# A minibinder against a glutathione S-transferase family protein

The starting design is a helical minibinder of 75 residues. It lays its first helix across a largely hydrophobic face of the target, a glutathione S-transferase family protein from *Camelimonas abortus*.

Target sequence: MSMILYDFPLSANCWRVRLVLSVYGAAYERRTVDLTRGAHLSREYRAVNPLGQTPALVADGEVIRDSHVICLYLGERFGAPYWPADPQLRRAIAAWMFFDASDLHGGVGLARNHYLFGVGADGDGPRARGERALGAMERTLRAQPWLCGENPTLADLACYPFAALMDRVPCRGVVGFHSHR

Starting binder sequence: MTIEEEEGLYIAMFAIALKESGGKLSMREVFEKGEELVRNKSDEELKKLLKKEFPDATEEELEKAVKKLKESFSN

A model of the two together, with the target as the first chain:
Amino acid sequence: MSMILYDFPLSANCWRVRLVLSVYGAAYERRTVDLTRGAHLSREYRAVNPLGQTPALVADGEVIRDSHVICLYLGERFGAPYWPADPQLRRAIAAWMFFDASDLHGGVGLARNHYLFGVGADGDGPRARGERALGAMERTLRAQPWLCGENPTLADLACYPFAALMDRVPCRGVVGFHSHR
Amino acid sequence: MTIEEEEGLYIAMFAIALKESGGKLSMREVFEKGEELVRNKSDEELKKLLKKEFPDATEEELEKAVKKLKESFSN
């Protein structure tokens, strides 16, 4: 049977999962969990995901939590081209996925949360971190068409939502890598 | 909120462009193709593409999304 994605439309983490599902052509049912209205705190949703976080994917009788873990699950399920078999390439892909979860999230993600939703005391530190992270990505993409070489992988798909959003932080136009090369 | 924020729509356009590229374009070229799709497709064509990415979207939501996309790329 098909997969169920518990999704919050305003979350870059949820966009990451939907991007991966889309490019694999995977069928799924989308169920909205509106965090602005506290749906993630409901007894109904917490029966699915006790942490009350989005995204969560229900597949094969399992609840898979964390957007990057969900992307890895989809890569294992569907394989090439985005999760190729070569172990060295898989390590490179995973390194970029951790880069997204730390540097892009800690930069772009936190800056967005501050400027759009009033979360956190400071947006400028995260913005500067985001700009440095995007610079590192841009240097890599000057040398090759995708983060891990000649072909797109989960590395690119995982990093794309935060990279694409950087120029949407209200206080500063940031050269998003999508407008650079 | 039933309509994606403008930023989420960019990601949908990237997905559409990546799938249409057949793996032959760089990341930058895929992004540029997404922008070209928004600029060059009719509103009806864009709604069809977005319906595939957002199957649960109503006609009204798709019209709003197309308007947001076209406004975003006209600047």

Along helix 1, binder I11, F14 and L18 cover a patch that includes target W15, L19, V23, W146 and Y160, while binder E6 and E7 pair with target R168. The next loop and the start of helix 2 hydrogen-bond through their backbone to target P145 and W146.

Nothing here was measured in a lab: the structures and the effects of every swap are computed predictions. Each round alters the template, meaning the best design so far, and its swaps are kept only if they improve on it.

## The central patch and its rim

Round 1. If F31->H/E53->Q is engineered into this binder, the target is predicted to find it an essentially unchanged partner. In helix 2, F31 rests against target H178, whereas H31 hydrogen-bonds to target Y160. In helix 3, Q53 preserves the glutamate's hydrogen bond to target S22, suggesting that this bond needs no charge. The template stays.

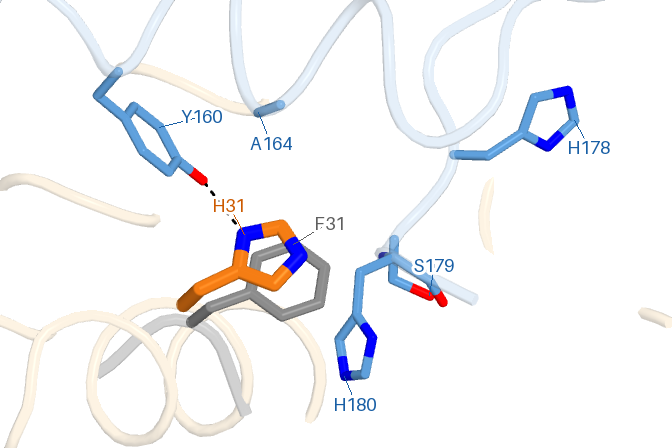
F31->H near target Y160 and H178, with the old side chain gray, the new one orange and target residues blue. Each close-up shows one of several predicted models, with close polar atoms joined by dashes; some don't hold up in repeat predictions, and the text doesn't count them.

Round 2. The E4->L/M13->Y variant is predicted to engage the target far less strongly than the template. Binder E4, in the N-terminal loop, grazes target P9 and W15, and leucine makes no lasting contact there. Position 13 does not engage the target with either side chain. Losing an acid near target arginines may matter, but the contacts do not explain so large a drop.

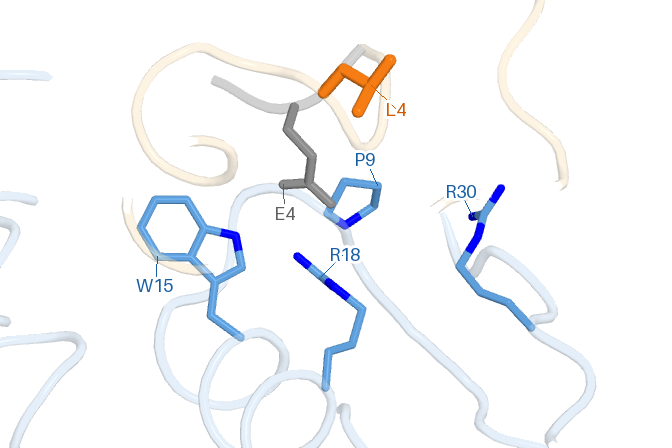
E4->L with target P9, W15, R18 and R30.

Round 3. Basically, I11->V/R28->H pushes predicted binding upward. Valine, one carbon smaller than isoleucine, keeps the contacts with target W15, L19, Y160 and P161, and may fit among them more easily. Binder H28 gives up the arginine's faint touch on target H180. Elsewhere, binder D56 gains a salt bridge to target R30, while E6 loses its bridge to target R168. Neither swap can be credited alone, and both enter the template.

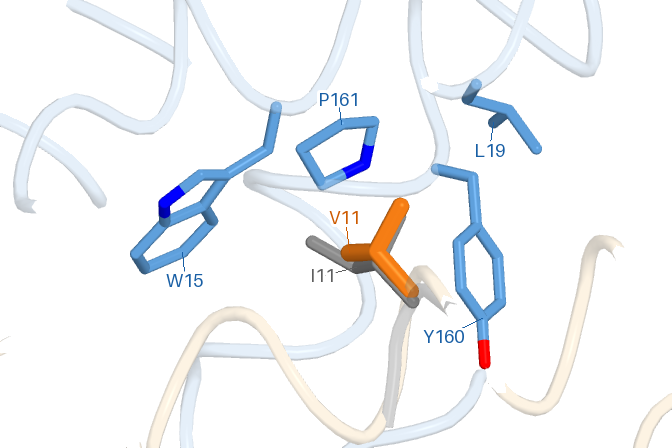
I11->V among target W15, L19, Y160 and P161.

## The loops

Round 4. Predicted binding after S26->K/S72->Q is far worse than the template's. Binder K26 lies against target P145 just as serine does, and Q72, in helix 4, loses a glancing contact with target P170. The bridge from binder D56 to target R30 also disappears. The local changes seem too small to explain the result.

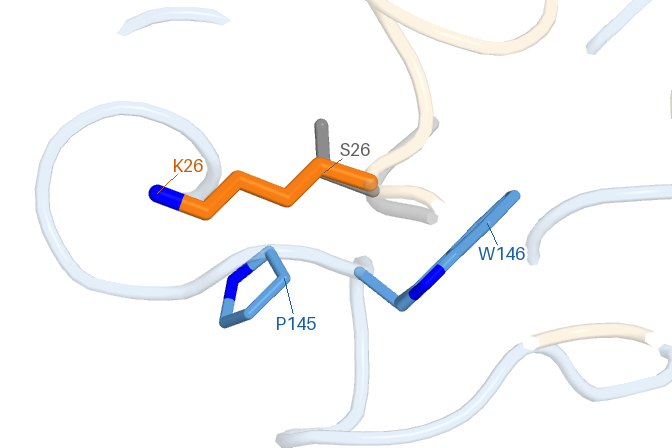
S26->K beside target P145 and W146.

Round 5. In the E4->M/D56->L variant, predicted recognition of the target is much poorer than in the template. Leucine cannot replace the salt bridge from binder D56 to target R30, and position 4 has no stable contact before or after. Removing acids from a binder that faces exposed arginines is a plausible cause.

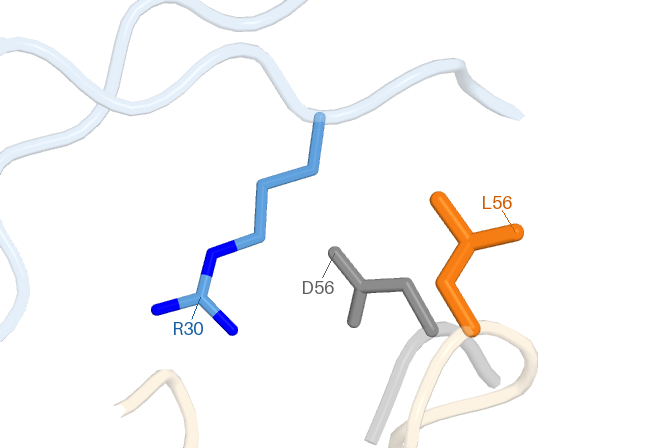
D56->L and target R30.

## Helix 1 and its neighbours

Round 6. If G8->F/L25->M is built in, the target is expected to find the binder a much looser partner. Binder G8 only brushes target W15. Phenylalanine presses against target W15 and R18, and the binder repositions, perhaps to make room for the ring. M25 retains the loop's backbone hydrogen bond to target W146. Added contact does not guarantee a better fit.

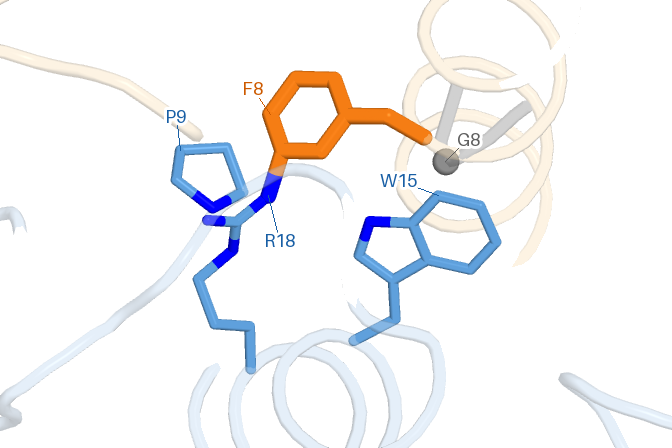
G8->F with target P9, W15 and R18.

Round 7. The G8->E/V11->T variant is modelled as engaging the target about as strongly as the template. The binder moves, and E8 forms salt bridges with target R18 and R30 but approaches the like charge of target D7. The more polar T11 loses target P161, and the bridges from binder E7 to target R112 and from D56 to target R30 break. Gains and losses may cancel, and the template is retained.

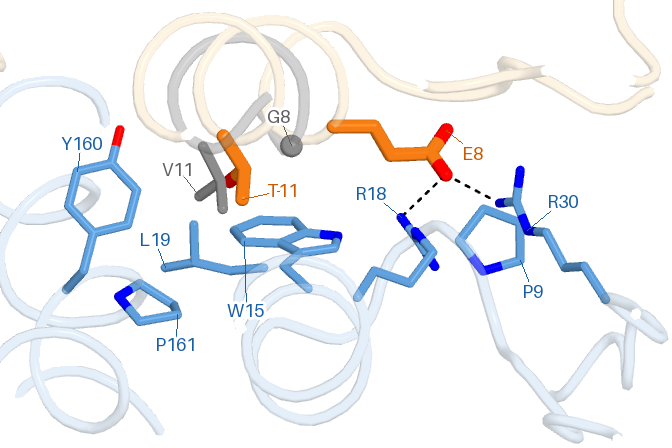
G8->E/V11->T with target W15, R18, L19, R30, Y160 and P161.

Round 8. Basically, G8->A/V11->I pushes predicted binding sharply downward. Binder A8 leans on target W15, but the binder settles differently, and the restored I11 misses target L19. Both swaps add bulk on the same helix face, which may hold it away from the target.

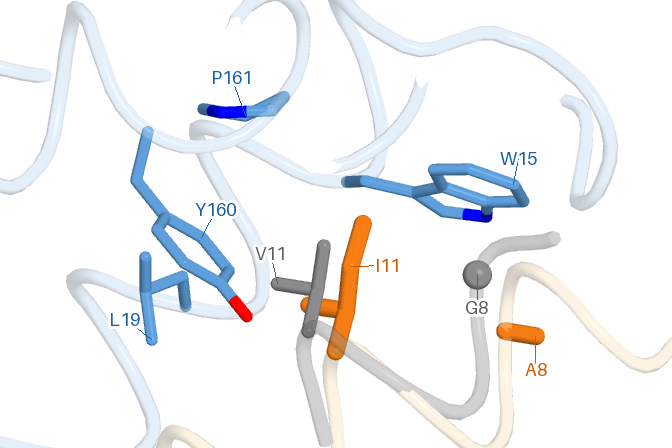
G8->A/V11->I with target W15, L19, Y160 and P161.

Round 9. Predicted binding after E5->Q/E53->I is much worse than the template's. Binder Q5 loses the glutamate's light touch on target P9 and L10. Isoleucine's side chain cannot hydrogen-bond to target S22, and I53 instead makes a backbone bond to target Y28 as the binder moves. Binder K19 also loses its bond to the S22 side chain. Since glutamine was tolerated in round 1, position 53 may need polarity more than charge.

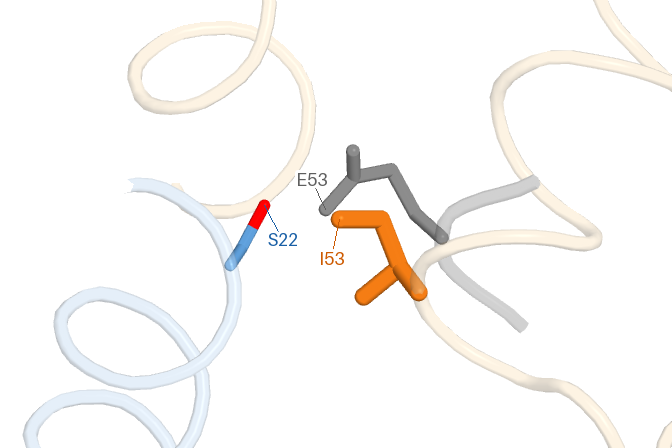
E53->I beside target S22.

Round 10. In the F14->V/A15->L variant, predicted recognition is far poorer than in the template. No reliable bound arrangement emerges, so the new contacts are unknown. In the template, binder F14 spans target L19, W146 and Y160, and A15 skims target L19, S22 and V23. Valine could leave a gap where the ring was, while leucine could crowd its neighbours.

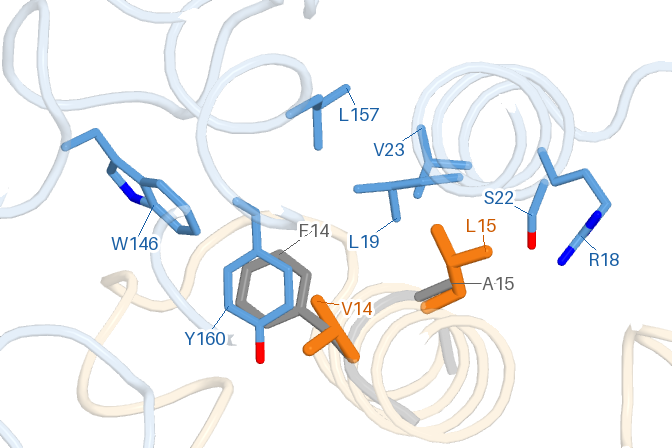
F14->V/A15->L laid onto the template's pose, with target L19, S22, V23, W146 and Y160.

Round 11. If E5->L/E35->D is introduced, the target is predicted to find the binder a far looser partner. Binder L5 no longer reaches target P9 or L10, and position 35, in helix 2, has no stable contact with either acid. The binder slides, parting V11 from target P161 and K19 from the side chain of target S22. As in round 9, losing the charge at position 5 may contribute.

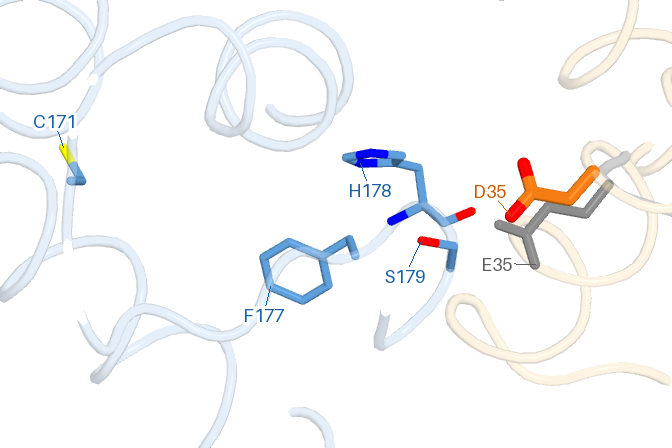
E35->D with target C171, F177, H178 and S179.

Round 12. The L18->Q/F73->Y variant is predicted to engage the target far less strongly than the template, and it finds no dependable placement. Binder L18 normally lies against target V23 and W146, a greasy site likely to suit an amide poorly. Binder F73 has no lasting target contact, although an effect on the binder's own fold cannot be excluded.

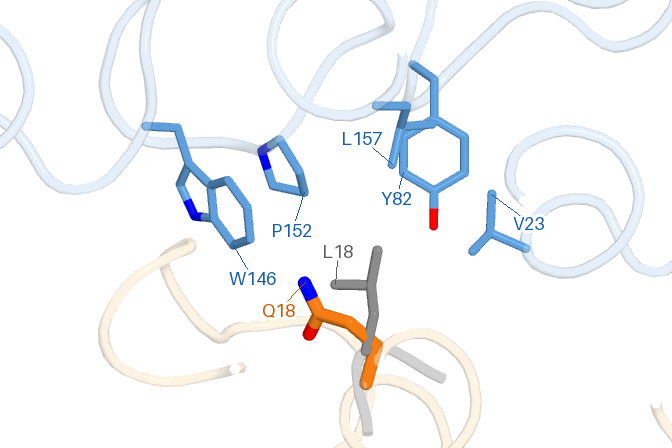
L18->Q laid onto the template's pose, with target V23, Y82, W146 and P152.

Round 13. Basically, K19->N/E32->Q pushes expected binding downward. Binder K19 hydrogen-bonds to both the backbone and side chain of target S22 and rests against S22 and V23. The shorter asparagine keeps only the backbone bond. Position 32 stays clear of the target, so lost reach is the likelier explanation.

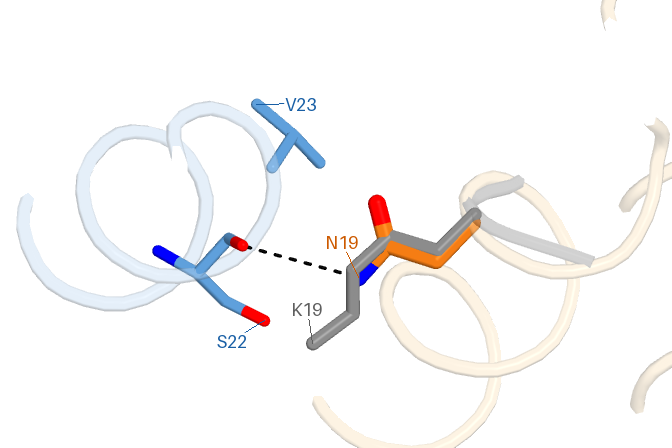
K19->N with target S22 and V23.

Round 14. Predicted binding after G8->V/A15->L is far worse than the template's, and the complex cannot be modelled with confidence. Both swaps put branched side chains where tiny residues skim the target, position 8 at target W15 and position 15 at target L19, S22 and V23. Crowding would fit rounds 6, 8 and 10, though no variant isolates either site.

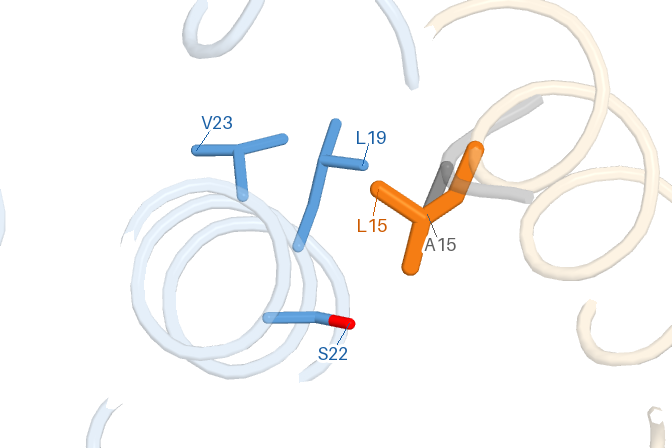
A15->L with target L19, S22 and V23.

Round 15. In the L18->F/E32->D variant, predicted recognition is poorer than in the template. Binder F18 keeps target V23 and W146 and extends to target Y82 and P152, while D32 remains out of contact. The rigid ring may fit less well despite touching more. Together with round 12, this suggests that both shape and hydrophobicity matter at position 18.

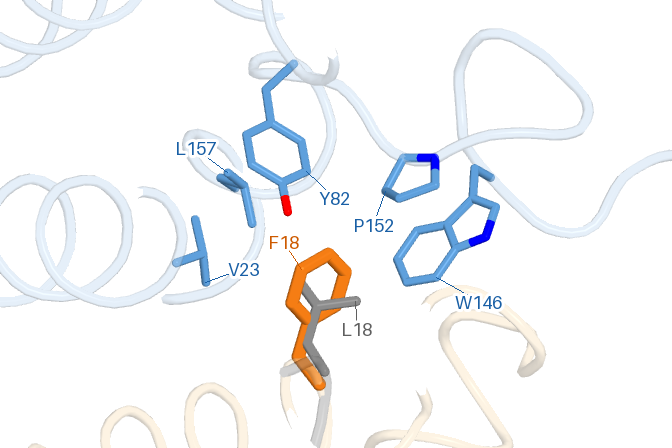
L18->F among target V23, Y82, W146 and P152.

## The flanks of the interface

Round 16. If E5->I/S26->M is engineered in, the target is expected to find the binder a much looser partner. The model yields no trustworthy docking. The swaps remove the acid near target P9 and L10 and enlarge the serine beside target P145. Both kinds of change accompanied earlier losses, so either could be responsible.

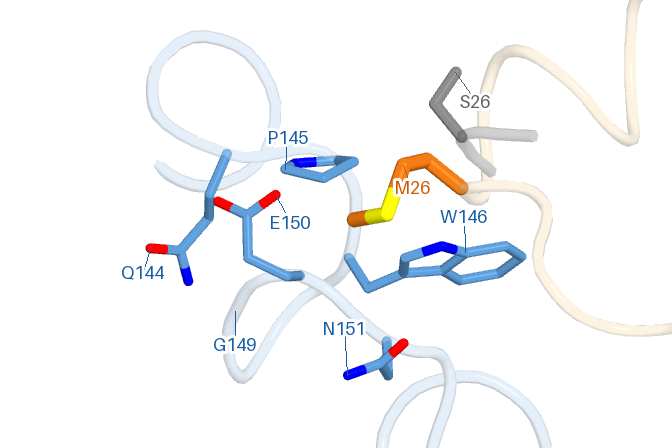
S26->M laid onto the template's pose, with target Q144, P145 and W146.

Round 17. The E5->D/E7->G variant is predicted to engage the target more strongly than the template. Binder E7 lies against target W15 and L165 and pairs with target R112, whereas G7 merely brushes the first two. The binder resettles, and D5 takes over the R112 salt bridge while nestling against target L10 and W15. Glycine may make room for this handover, which the uncharged residues tried at position 5 could not support. Both swaps join the template.

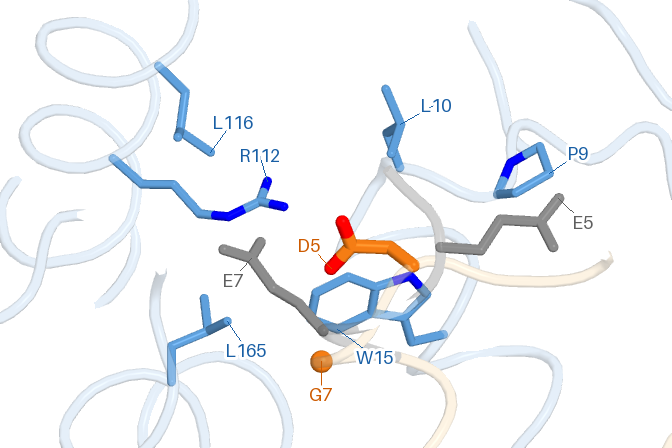
E5->D/E7->G with target L10, W15, R112 and L165.

Round 18. Basically, M27->Y/F31->A pushes predicted binding upward. Binder Y27 keeps methionine's contacts with target L141, W146, D156 and Y160, along with the backbone bond to target P145. One helical turn along, A31 still meets target Y160 and now touches target R168, to which binder H28 gains a hydrogen bond. Shrinking position 31 may make room for the ring at 27, though the swaps are not tested separately. Both are kept.

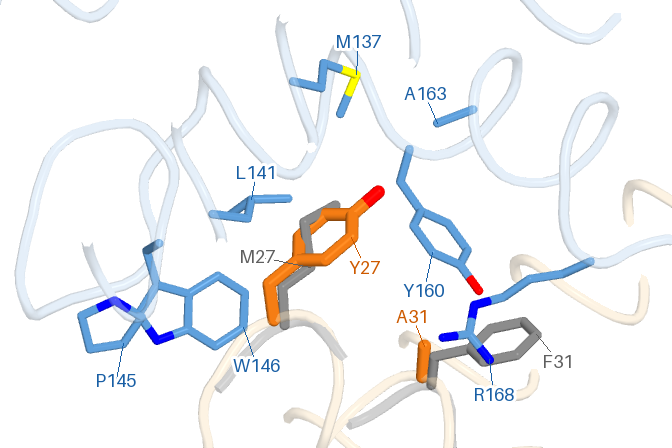
M27->Y/F31->A with target L141, P145, W146, Y160 and R168.

## What this target wants

The best design combines rounds 3, 17 and 18, carrying E5->D/E7->G/I11->V/M27->Y/R28->H/F31->A. It is predicted to bind far better than the start, with a confidently modelled interface.

Final binder sequence: MTIEDEGGLYVAMFAIALKESGGKLSYHEVAEKGEELVRNKSDEELKKLLKKEFPDATEEELEKAVKKLKESFSN

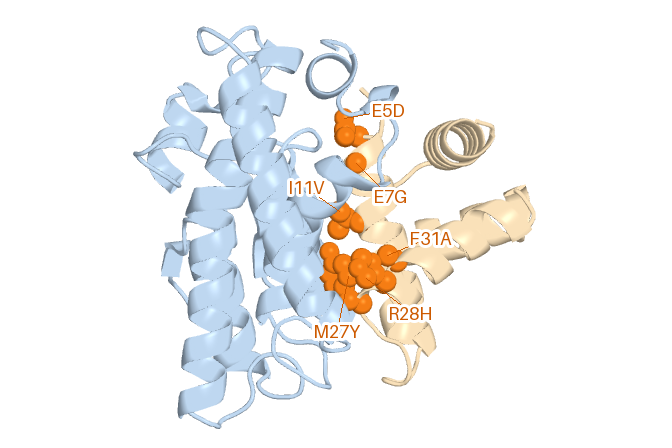
The final complex, with the target pale blue, the binder pale orange and side chains that differ from the start as orange spheres.

The predictions favor a closely fitted hydrophobic core. That means a compact valine at binder position 11, an aromatic ring at 14 and leucine at 18, covering target W15, L19, V23, W146 and Y160. Beside them, they favor tyrosine at 27 paired with alanine at 31, and a loop whose backbone can bond to target P145 and W146.

Around the rim, they favor acids facing the target's arginines: in the final model, binder E4 pairs with target R18 and R30, D5 with target R112, and E35 with target R168. Target S22 appears best served by a long lysine at binder 19 and a polar side chain at 53.

Since every round changes two residues, the cautions are inferences. The predictions favor small residues at binder positions 7, 15 and 26. They disfavor added hydrophobic bulk at 8, an amide or a ring at 18, and loss of the acids at 4, 5 and 56.